The target is a RING-type domain-containing protein from Solanaceae: MDFNFQLLTTVTTTATTIFIICGIKLRWFRPENRLPPPFTVDNDYNGDSFCAVCLNDVIGGENCRKLPKCGHVFHEECVDTWLQCNWTCPLCRRQVTNDLPKRQD

The starting nanobody, numbered sequentially along its chain: QVQLQESGGGTVQPGGSLKLSCSAAPETFSRFLSMGWFRQAPGQEREFVAGIHQDFPFIYYADSVKGRFTISRDNAMNAVYLQMNSVKAEDTAVYYCAAVEIPEDRDARRPPRYWGQGTQVTVSS

Co-folded model of the target and the binder:
């Protein structure tokens, strides 16, 4: 487990284990899990998408990622940073994966 | 009707510090998904400065302010703060608080977004 101390130095004085883990980039929460590939938004885009990570509109020519379950779209860098700490949609708060926990029947 | 109340702007010397505040009514504040700060210098477009998300202590900074500015959230005071340290002339701008509500429709692509009126920060020697 590799530590990034840029966020950790302000948190280590308070023992909140789940938030300390979030401040560290863990390899198994990486976007390389089978997400749809990123794409560039068309300059003619009439849809009006909003990136809830950086609080900005998505405009034509920007690199974005569409989350598979909910279909919401975010800037690629923004949502990939978010996903290192949260496996949820930054906007609707649903789980990202289409795979639901398997139930034994 | 959502109103964001900004305060803390003013004149500060280069290398100095300033703290901005943004508050809302408790019932309104509890509905926010995320809050943040933007700024706009004369003749420039409004640019993102920092954001903080409600569901997780996720904080995001523009590269130009990393290591100098700190965003924080105080749920008891229904407020978000921007601590500006080591300020530079380039930080001179009107600073706007922004807030985004949790969407009632989970399929909505654009949640309601609100802006404060802005507070002037001037860095001068």
């Amino acid at each position: 487990m590799d530590f990034n101390f840029q966020l950790l130095t302000t948190v280590t004085t308070t023992a909140t284990t789940i938030f300390i883990i979030c401040g560290i980039k863990l390899r198994w929460f990486r976007p390389e899990n089978r997400l749809p590939p990123p794409f560039t938004v068309d300059n003619d885009y009439n849809g009006d998408s909003f990136c809830a990570v950086c609080l900005n509109d998505v405009i034509g020519g920007e690199n974005c990622r569409k989350l598979p379950k909910c279909g919401h779209v975010f800037h690629e860098e923004c949502v990939d940073t978010w996903l290192q700490c949260n496996w949820t949609c930054p906007l609707c708060r649903r789980q990202v994966t289409n795979d639901l926990p398997k139930r034994q029947d | 009707q959502v109103q964001l109340q900004e305060s803390g702007g003013g004149t500060v010397q280069p290398g100095g510090s300033l703290k901005l505040s943004c508050s809302a009514a408790p019932e309104t504040f509890s509905r926010f998904l995320s809050m943040g700060w933007f700024r706009q210098a004369p003749g420039q477009e409004r640019e993102f400065v920092a954001g903080i998300h409600q569901d997780f202590p996720f904080i995001y900074y523009a590269d130009s302010v990393k290591g100098r500015f700190t965003i924080s959230r105080d749920n008891a005071m229904n407020a978000v703060y921007l601590q500006m340290n080591s300020v530079k002339a380039e930080d001179t701008a009107v600073y706007y608080c922004a807030a985004v509500e949790i969407p009632e429709d989970r399929d909505a692509r654009r949640p309601p977004r609100y802006w404060g009126q802005g507070t002037q920060v001037t860095v001068s020697s």

All structures and binding effects described here are computed, not measured.

The first mutant is D55E/P57G/F58V/R110P. In the binder's CDR2, D55 pairs with target R93, P57 has no steady partner, and F58 rests on target V53, T81 and W82. In CDR3, R110 forms salt bridges to target D48 and D57. With these replacements, the target is predicted to find the binder an essentially unchanged partner. E55 keeps the bridge and reaches W82, V58 retains only W82, and P110 meets target F50 and L91. Gains may offset losses, and the starting design remains the template.

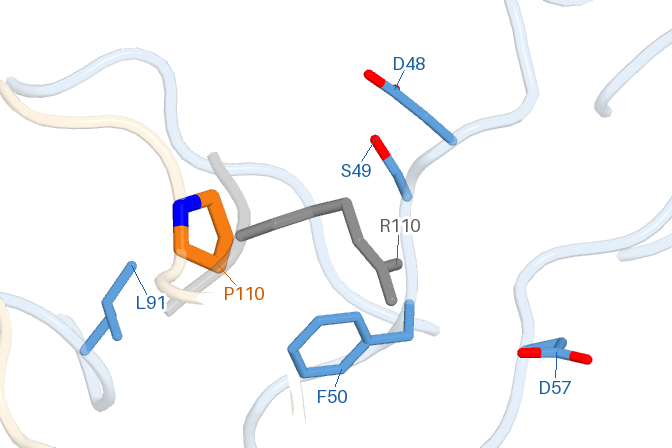
R110P, with the old side chain gray, the new one orange, and target D48, F50, D57 and L91 blue. Each close-up shows one of several predicted models, with close polar atoms joined by dashes; the discussion ignores those that don't recur across predictions.

In L33K/F56Y/D107S/P111T, CDR1's L33 starts against target L91 and R93, and CDR2's F56 against target C85 and N86. In CDR3, D107 pairs with target R94 and P111 lies on target F50 and L91. The computed call is weakened binding. K33 puts a positive charge near R93, Y56 has no stable contact, and S107 and T111 only graze the target. Repulsion and lost packing could both contribute.

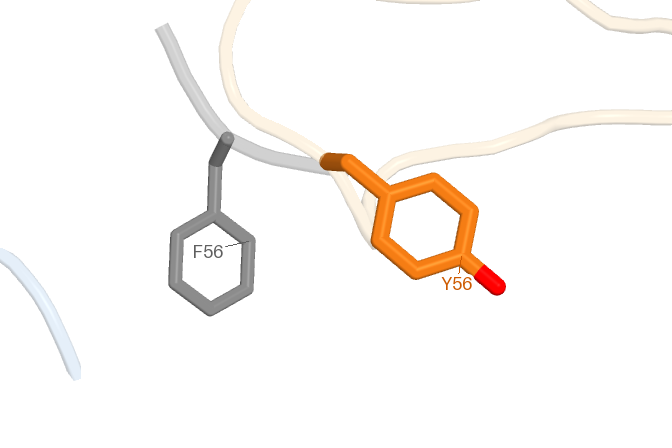
F56Y, with the old binder overlaid on the new pose and no target residue near enough to draw.

L33I/D55L/F56I/R110N revisits the binder residues that meet target L91, R93, C85, N86, D48 and D57. Mutant and template are expected to bind about equally. I33 keeps L91, L55 finds target W82, I56 has no regular partner, and N110 still touches D48. The salt bridges from positions 55 and 110 seem dispensable, or else compensated.

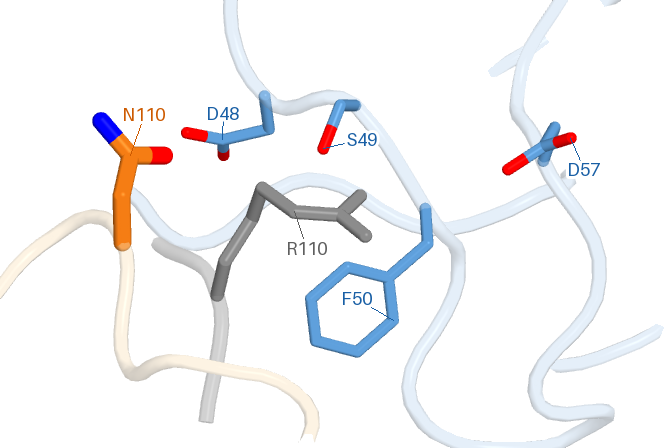
R110N beside target D48, F50 and D57.

H53F/F56K changes CDR2, where H53 touches target W82 and hydrogen-bonds to the backbone of target P90, while F56 meets target C85 and N86. As modelled, this mutant outperforms the template and takes its place. F53 nestles among target A52, V53, W82 and P90, and K56 leans on W82, although near the like-charged target R93. I suspect the phenyl ring suits this nonpolar patch, but neither replacement is tested alone.

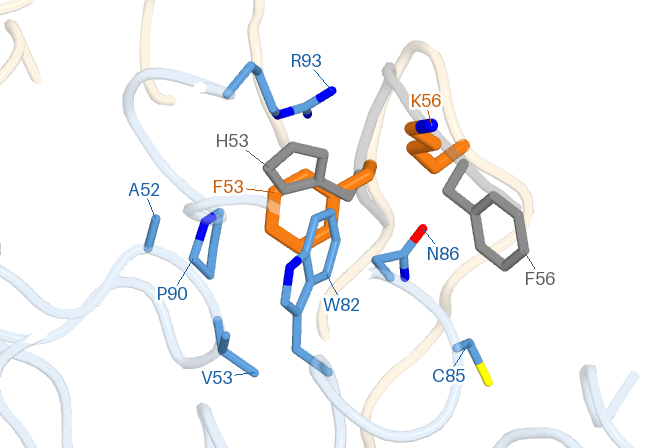
H53F/F56K among target A52, V53, W82, P90 and R93.

G36N replaces a CDR1 glycine that grazes target L55. If it is engineered in, the target is expected to find a far looser partner. No reliable complex emerges, so I can only infer that there is too little room for asparagine.

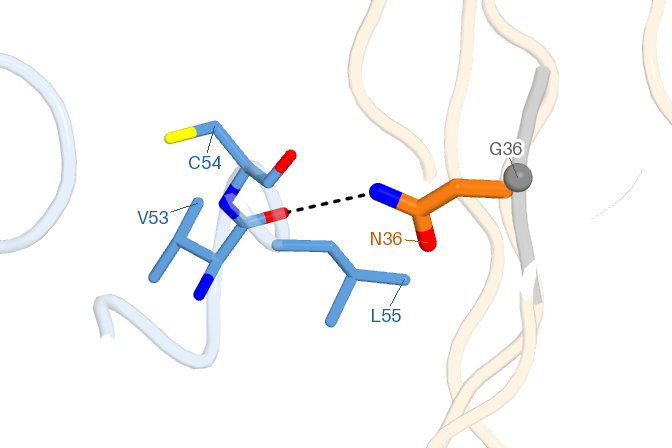
G36N near target V53, C54 and L55.

D105E/P112K alters CDR3 residues that make no consistent target contact. The prediction is greatly weakened binding. E105 stays free and K112 brushes target F50, but the binder shifts, losing contacts from F48, F58 and Y60 to target C54, V53 and C78, respectively. Perhaps the proline helps shape the loop.

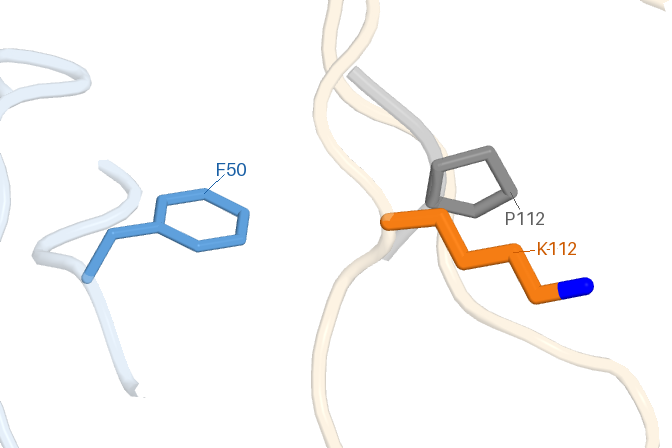
P112K beside target F50.

F58V, now alone, trims the CDR2 ring lying across target V53, T81 and W82. Against the template, this mutant is predicted to bind more weakly. Valine reaches only W82 and is probably too short to span the patch. Its companions in the first mutant, or the different template, may have masked that cost.

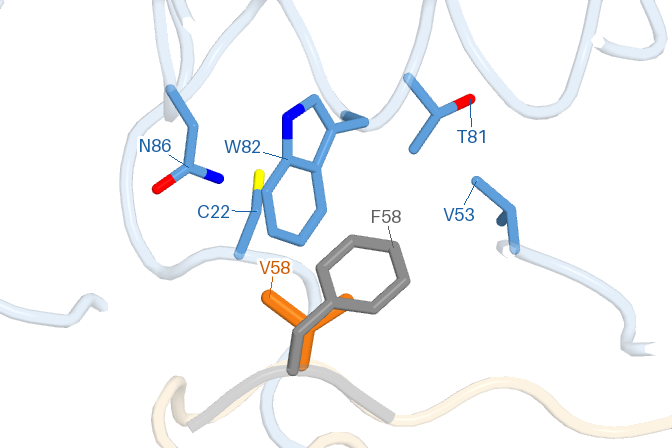
F58V facing target V53, T81 and W82.

I59Q/P103E/R109I/R110W combines a noncontacting CDR2 position with CDR3 residues: P103 touches target L91, R109 pairs with target D48, and R110 engages target G47, D48 and D57. In the computed assessment, it underperforms the template. The binder repositions, with E103 making a backbone hydrogen bond to L91, I109 meeting target V73 and W110 skimming target F50. Removing both arginines from beside an acidic loop may outweigh the gains.

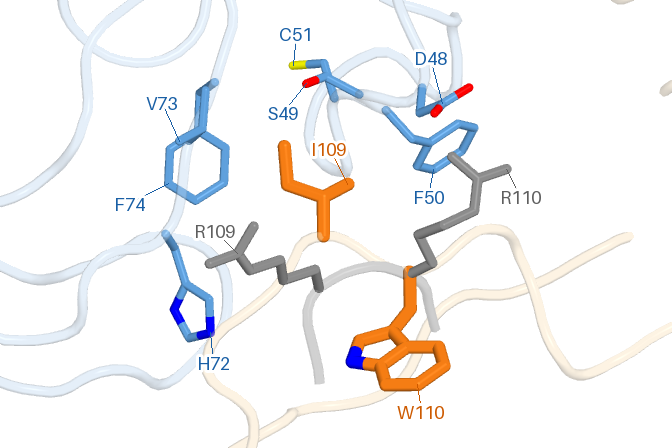
R109I/R110W near target D48, F50, H72 and V73.

F58L/V100P changes the CDR2 ring over target V53, T81 and W82, along with a CDR3 valine on target F50 and L55. The target should find this a much looser partner, by prediction. The complex cannot be placed with confidence. Leucine may cover less surface, and proline may distort the base of CDR3.

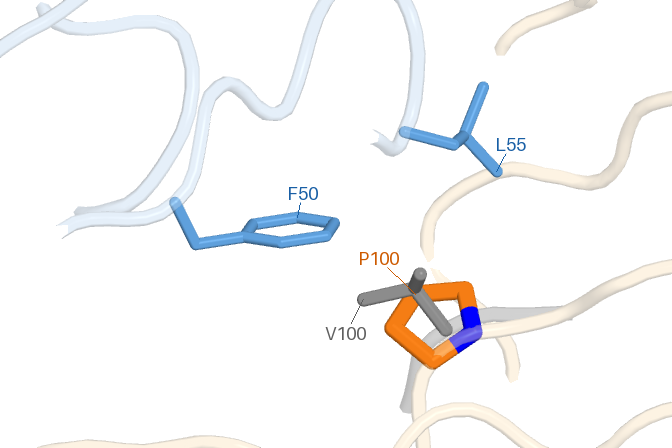
V100P overlaid on the earlier pose, with target F50 and L55.

P103L replaces only the CDR3 proline against target L91. Predicted binding improves, and this becomes the template. L103 contacts both L91 and target C92, and its backbone hydrogen-bonds to that of L91. The binder settles differently, with S34 bonding to the backbone of target A52 and D55 losing its bridge to target R93. Leucine plausibly helps through its longer nonpolar reach and the backbone NH that proline lacks.

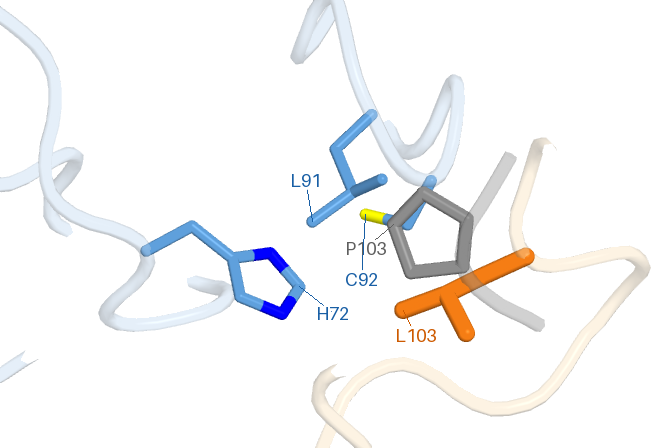
P103L with target H72, L91 and C92, the old binder overlaid on the new pose.

S34L/F53G/E101W/R110N involves every CDR. S34 bonds to target A52, F53 sits on target V53, W82 and P90, E101 grazes target L91, and R110 pairs with target D48. Set against the template, the mutant is expected to bind far more weakly. There is no dependable structure to read, though losing the ring at 53 and the hydroxyl at 34 are reasonable suspects.

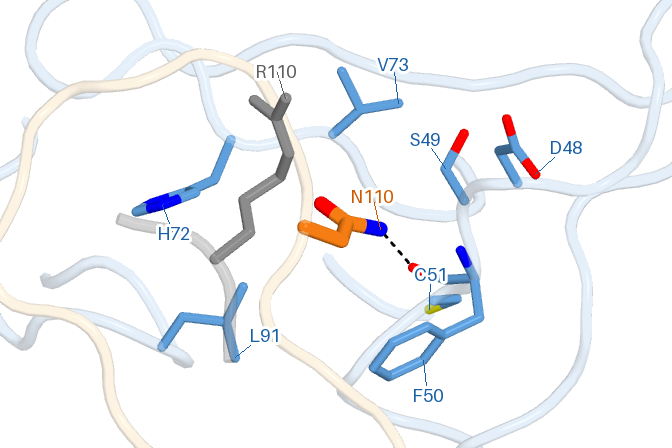
R110N with target D48, F50, H72 and L91.

In D55E/E101R/R106S/A108T, CDR2's D55 and CDR3's R106 and A108 currently lack steady partners, while E101 brushes target L91. The modelled mutant outperforms the template and is carried forward. T108 now rests on target C70, S106 and R101 lightly touch target R94 and L91, respectively, and E55 remains free. Binder V100 gains target A52, and R110 bonds to the backbone of target N46 and G47. CDR3 may be better seated, though no single replacement can take the credit.

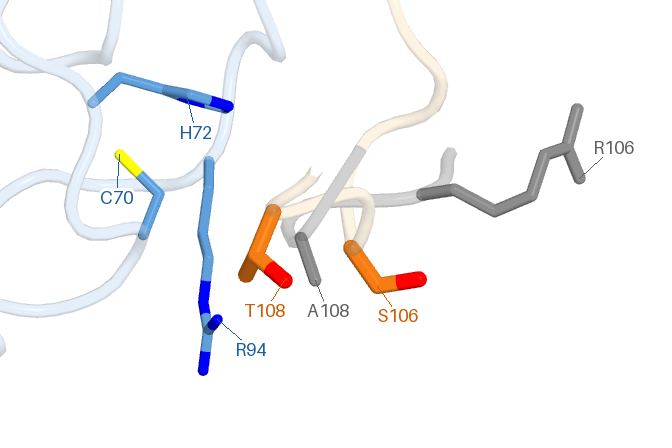
R106S/A108T near target C70, H72 and R94.

P111R replaces another CDR3 proline lying on target L91. With it, the target is predicted to find a looser partner. R111 contacts target F50 and forms a salt bridge to target D57, but the binder moves: framework F38 leaves target L55, and V100 leaves target F50 and A52. The new charge pair apparently cannot repay the lost packing.

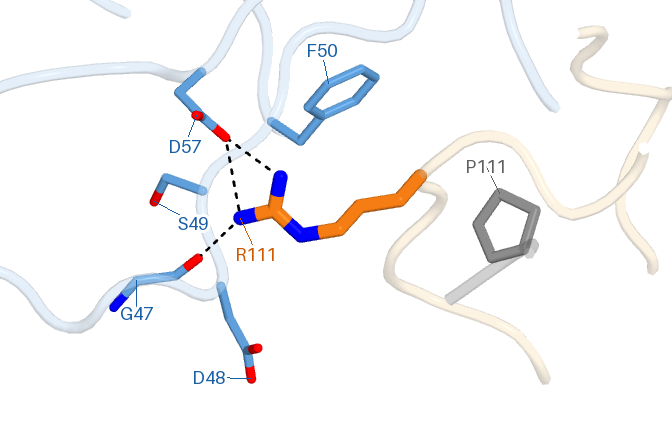
P111R with target D48, F50 and D57, the old binder overlaid on the new pose.

G51Y/I102T changes a CDR2 glycine just touching target C54 and a CDR3 isoleucine against target R93. Computed binding is sharply weakened. Y51 presses on C54, but binder Y60 loses target V53 and C54, F53 loses target P90, and T102 makes only glancing contacts. The tyrosine may be crowding its neighbours.

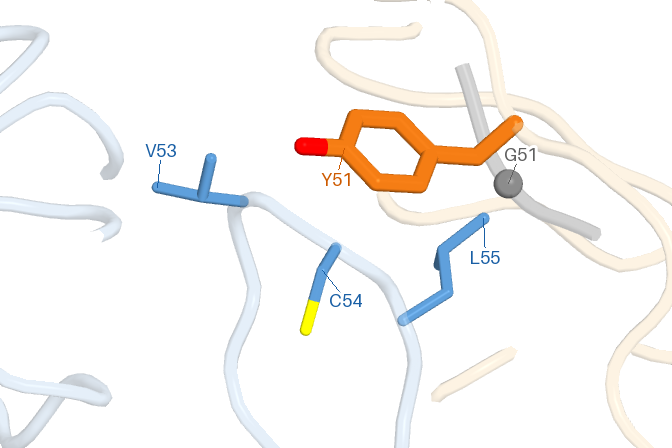
G51Y beside target V53, C54 and L55.

F58L/A99L again changes the ring on target V53, T81 and W82, now with a CDR3 alanine that skims target L55. Compared with the template, predicted binding is far weaker. No trustworthy arrangement is found to explain this, though lost aromatic surface and crowding at 99 are both possible.

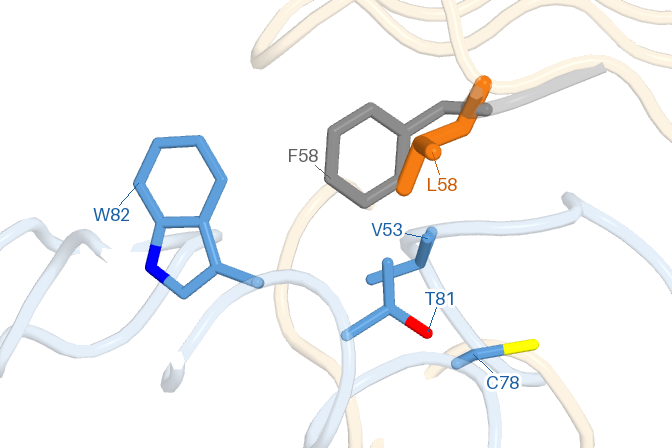
F58L overlaid on the earlier pose, with target V53, C78, T81 and W82.

In L33I/F58M/S106T/R113W, L33 starts on target L91, F58 on the same W82 patch, and S106 at the edge of target R94. CDR3's R113 lies on target F50 and L55, bonding to the L55 backbone and pairing with target D57. This mutant is expected to underperform the template. I33 keeps L91, M58 holds only target T81, and T106 has no lasting contact. W113 preserves the packing but loses the polar bonds, which probably adds to the cost at 58.

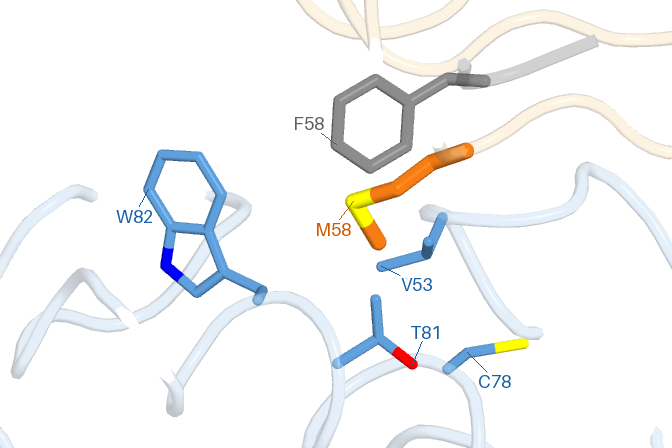
F58M facing target V53, C78, T81 and W82.

S34D/F53L/Y60L/T108R alters S34, on target A52 and L55; F53, on target V53, W82 and P90; CDR2's Y60, on target V53, C54 and C78; and T108, on target C70. Given these replacements, the target is predicted to find a far looser partner. The binding geometry is uncertain, but removing aromatic rings and placing a charge beside nonpolar residues could both hurt.

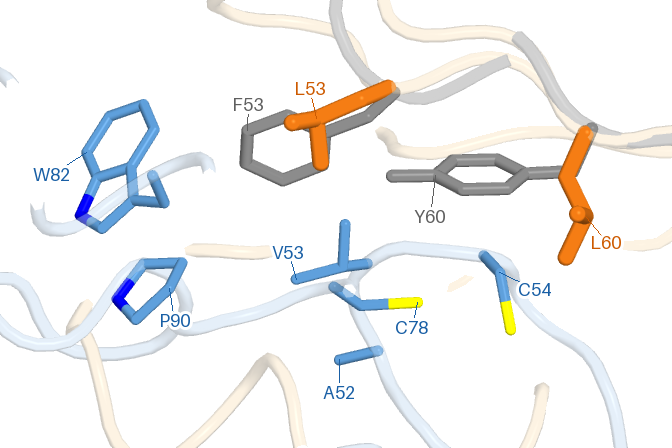
F53L/Y60L overlaid on the earlier pose, with target V53, C54, C78, W82 and P90.

The best design overall carries H53F/D55E/F56K/E101R/P103L/R106S/A108T and is predicted to bind far better than the start, with a confidently modelled interface: QVQLQESGGGTVQPGGSLKLSCSAAPETFSRFLSMGWFRQAPGQEREFVAGIFQEKPFIYYADSVKGRFTISRDNAMNAVYLQMNSVKAEDTAVYYCAAVRILEDSDTRRPPRYWGQGTQVTVSS

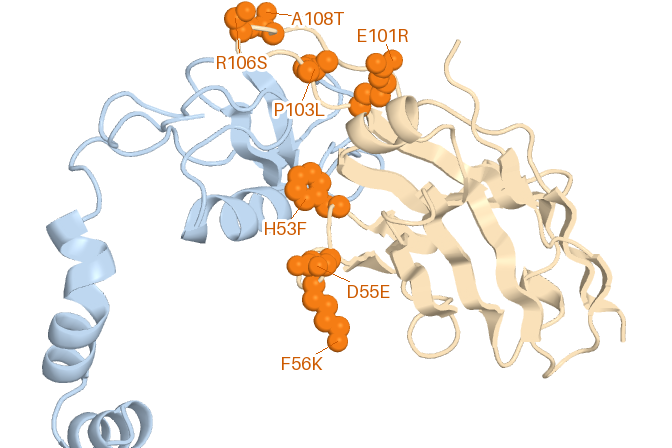
The final complex, with the target pale blue, the binder pale orange and side chains that differ from the start as orange spheres.

For this target, the predictions favor aromatic side chains at binder positions 53, 58 and 60, covering the surface around target V53 and W82, with the most direct evidence at 58. In CDR3 they favor leucine at 103 against target L91 and C92, supported by nonpolar V100 and P111. Binder L33 and framework F38 and F48 extend the packing. Arginine suits 113, where it both packs and pairs with target D57, while R110 complements target D48 but appears more replaceable.

The predictions also favor keeping glycine at binder position 36 and, less certainly, small residues at 34, 51 and 99 and proline at 112. They argue against shrinking the rings at 53, 58 and 60, stripping both arginines from 109 and 110, or gaining a salt bridge at the expense of nonpolar packing.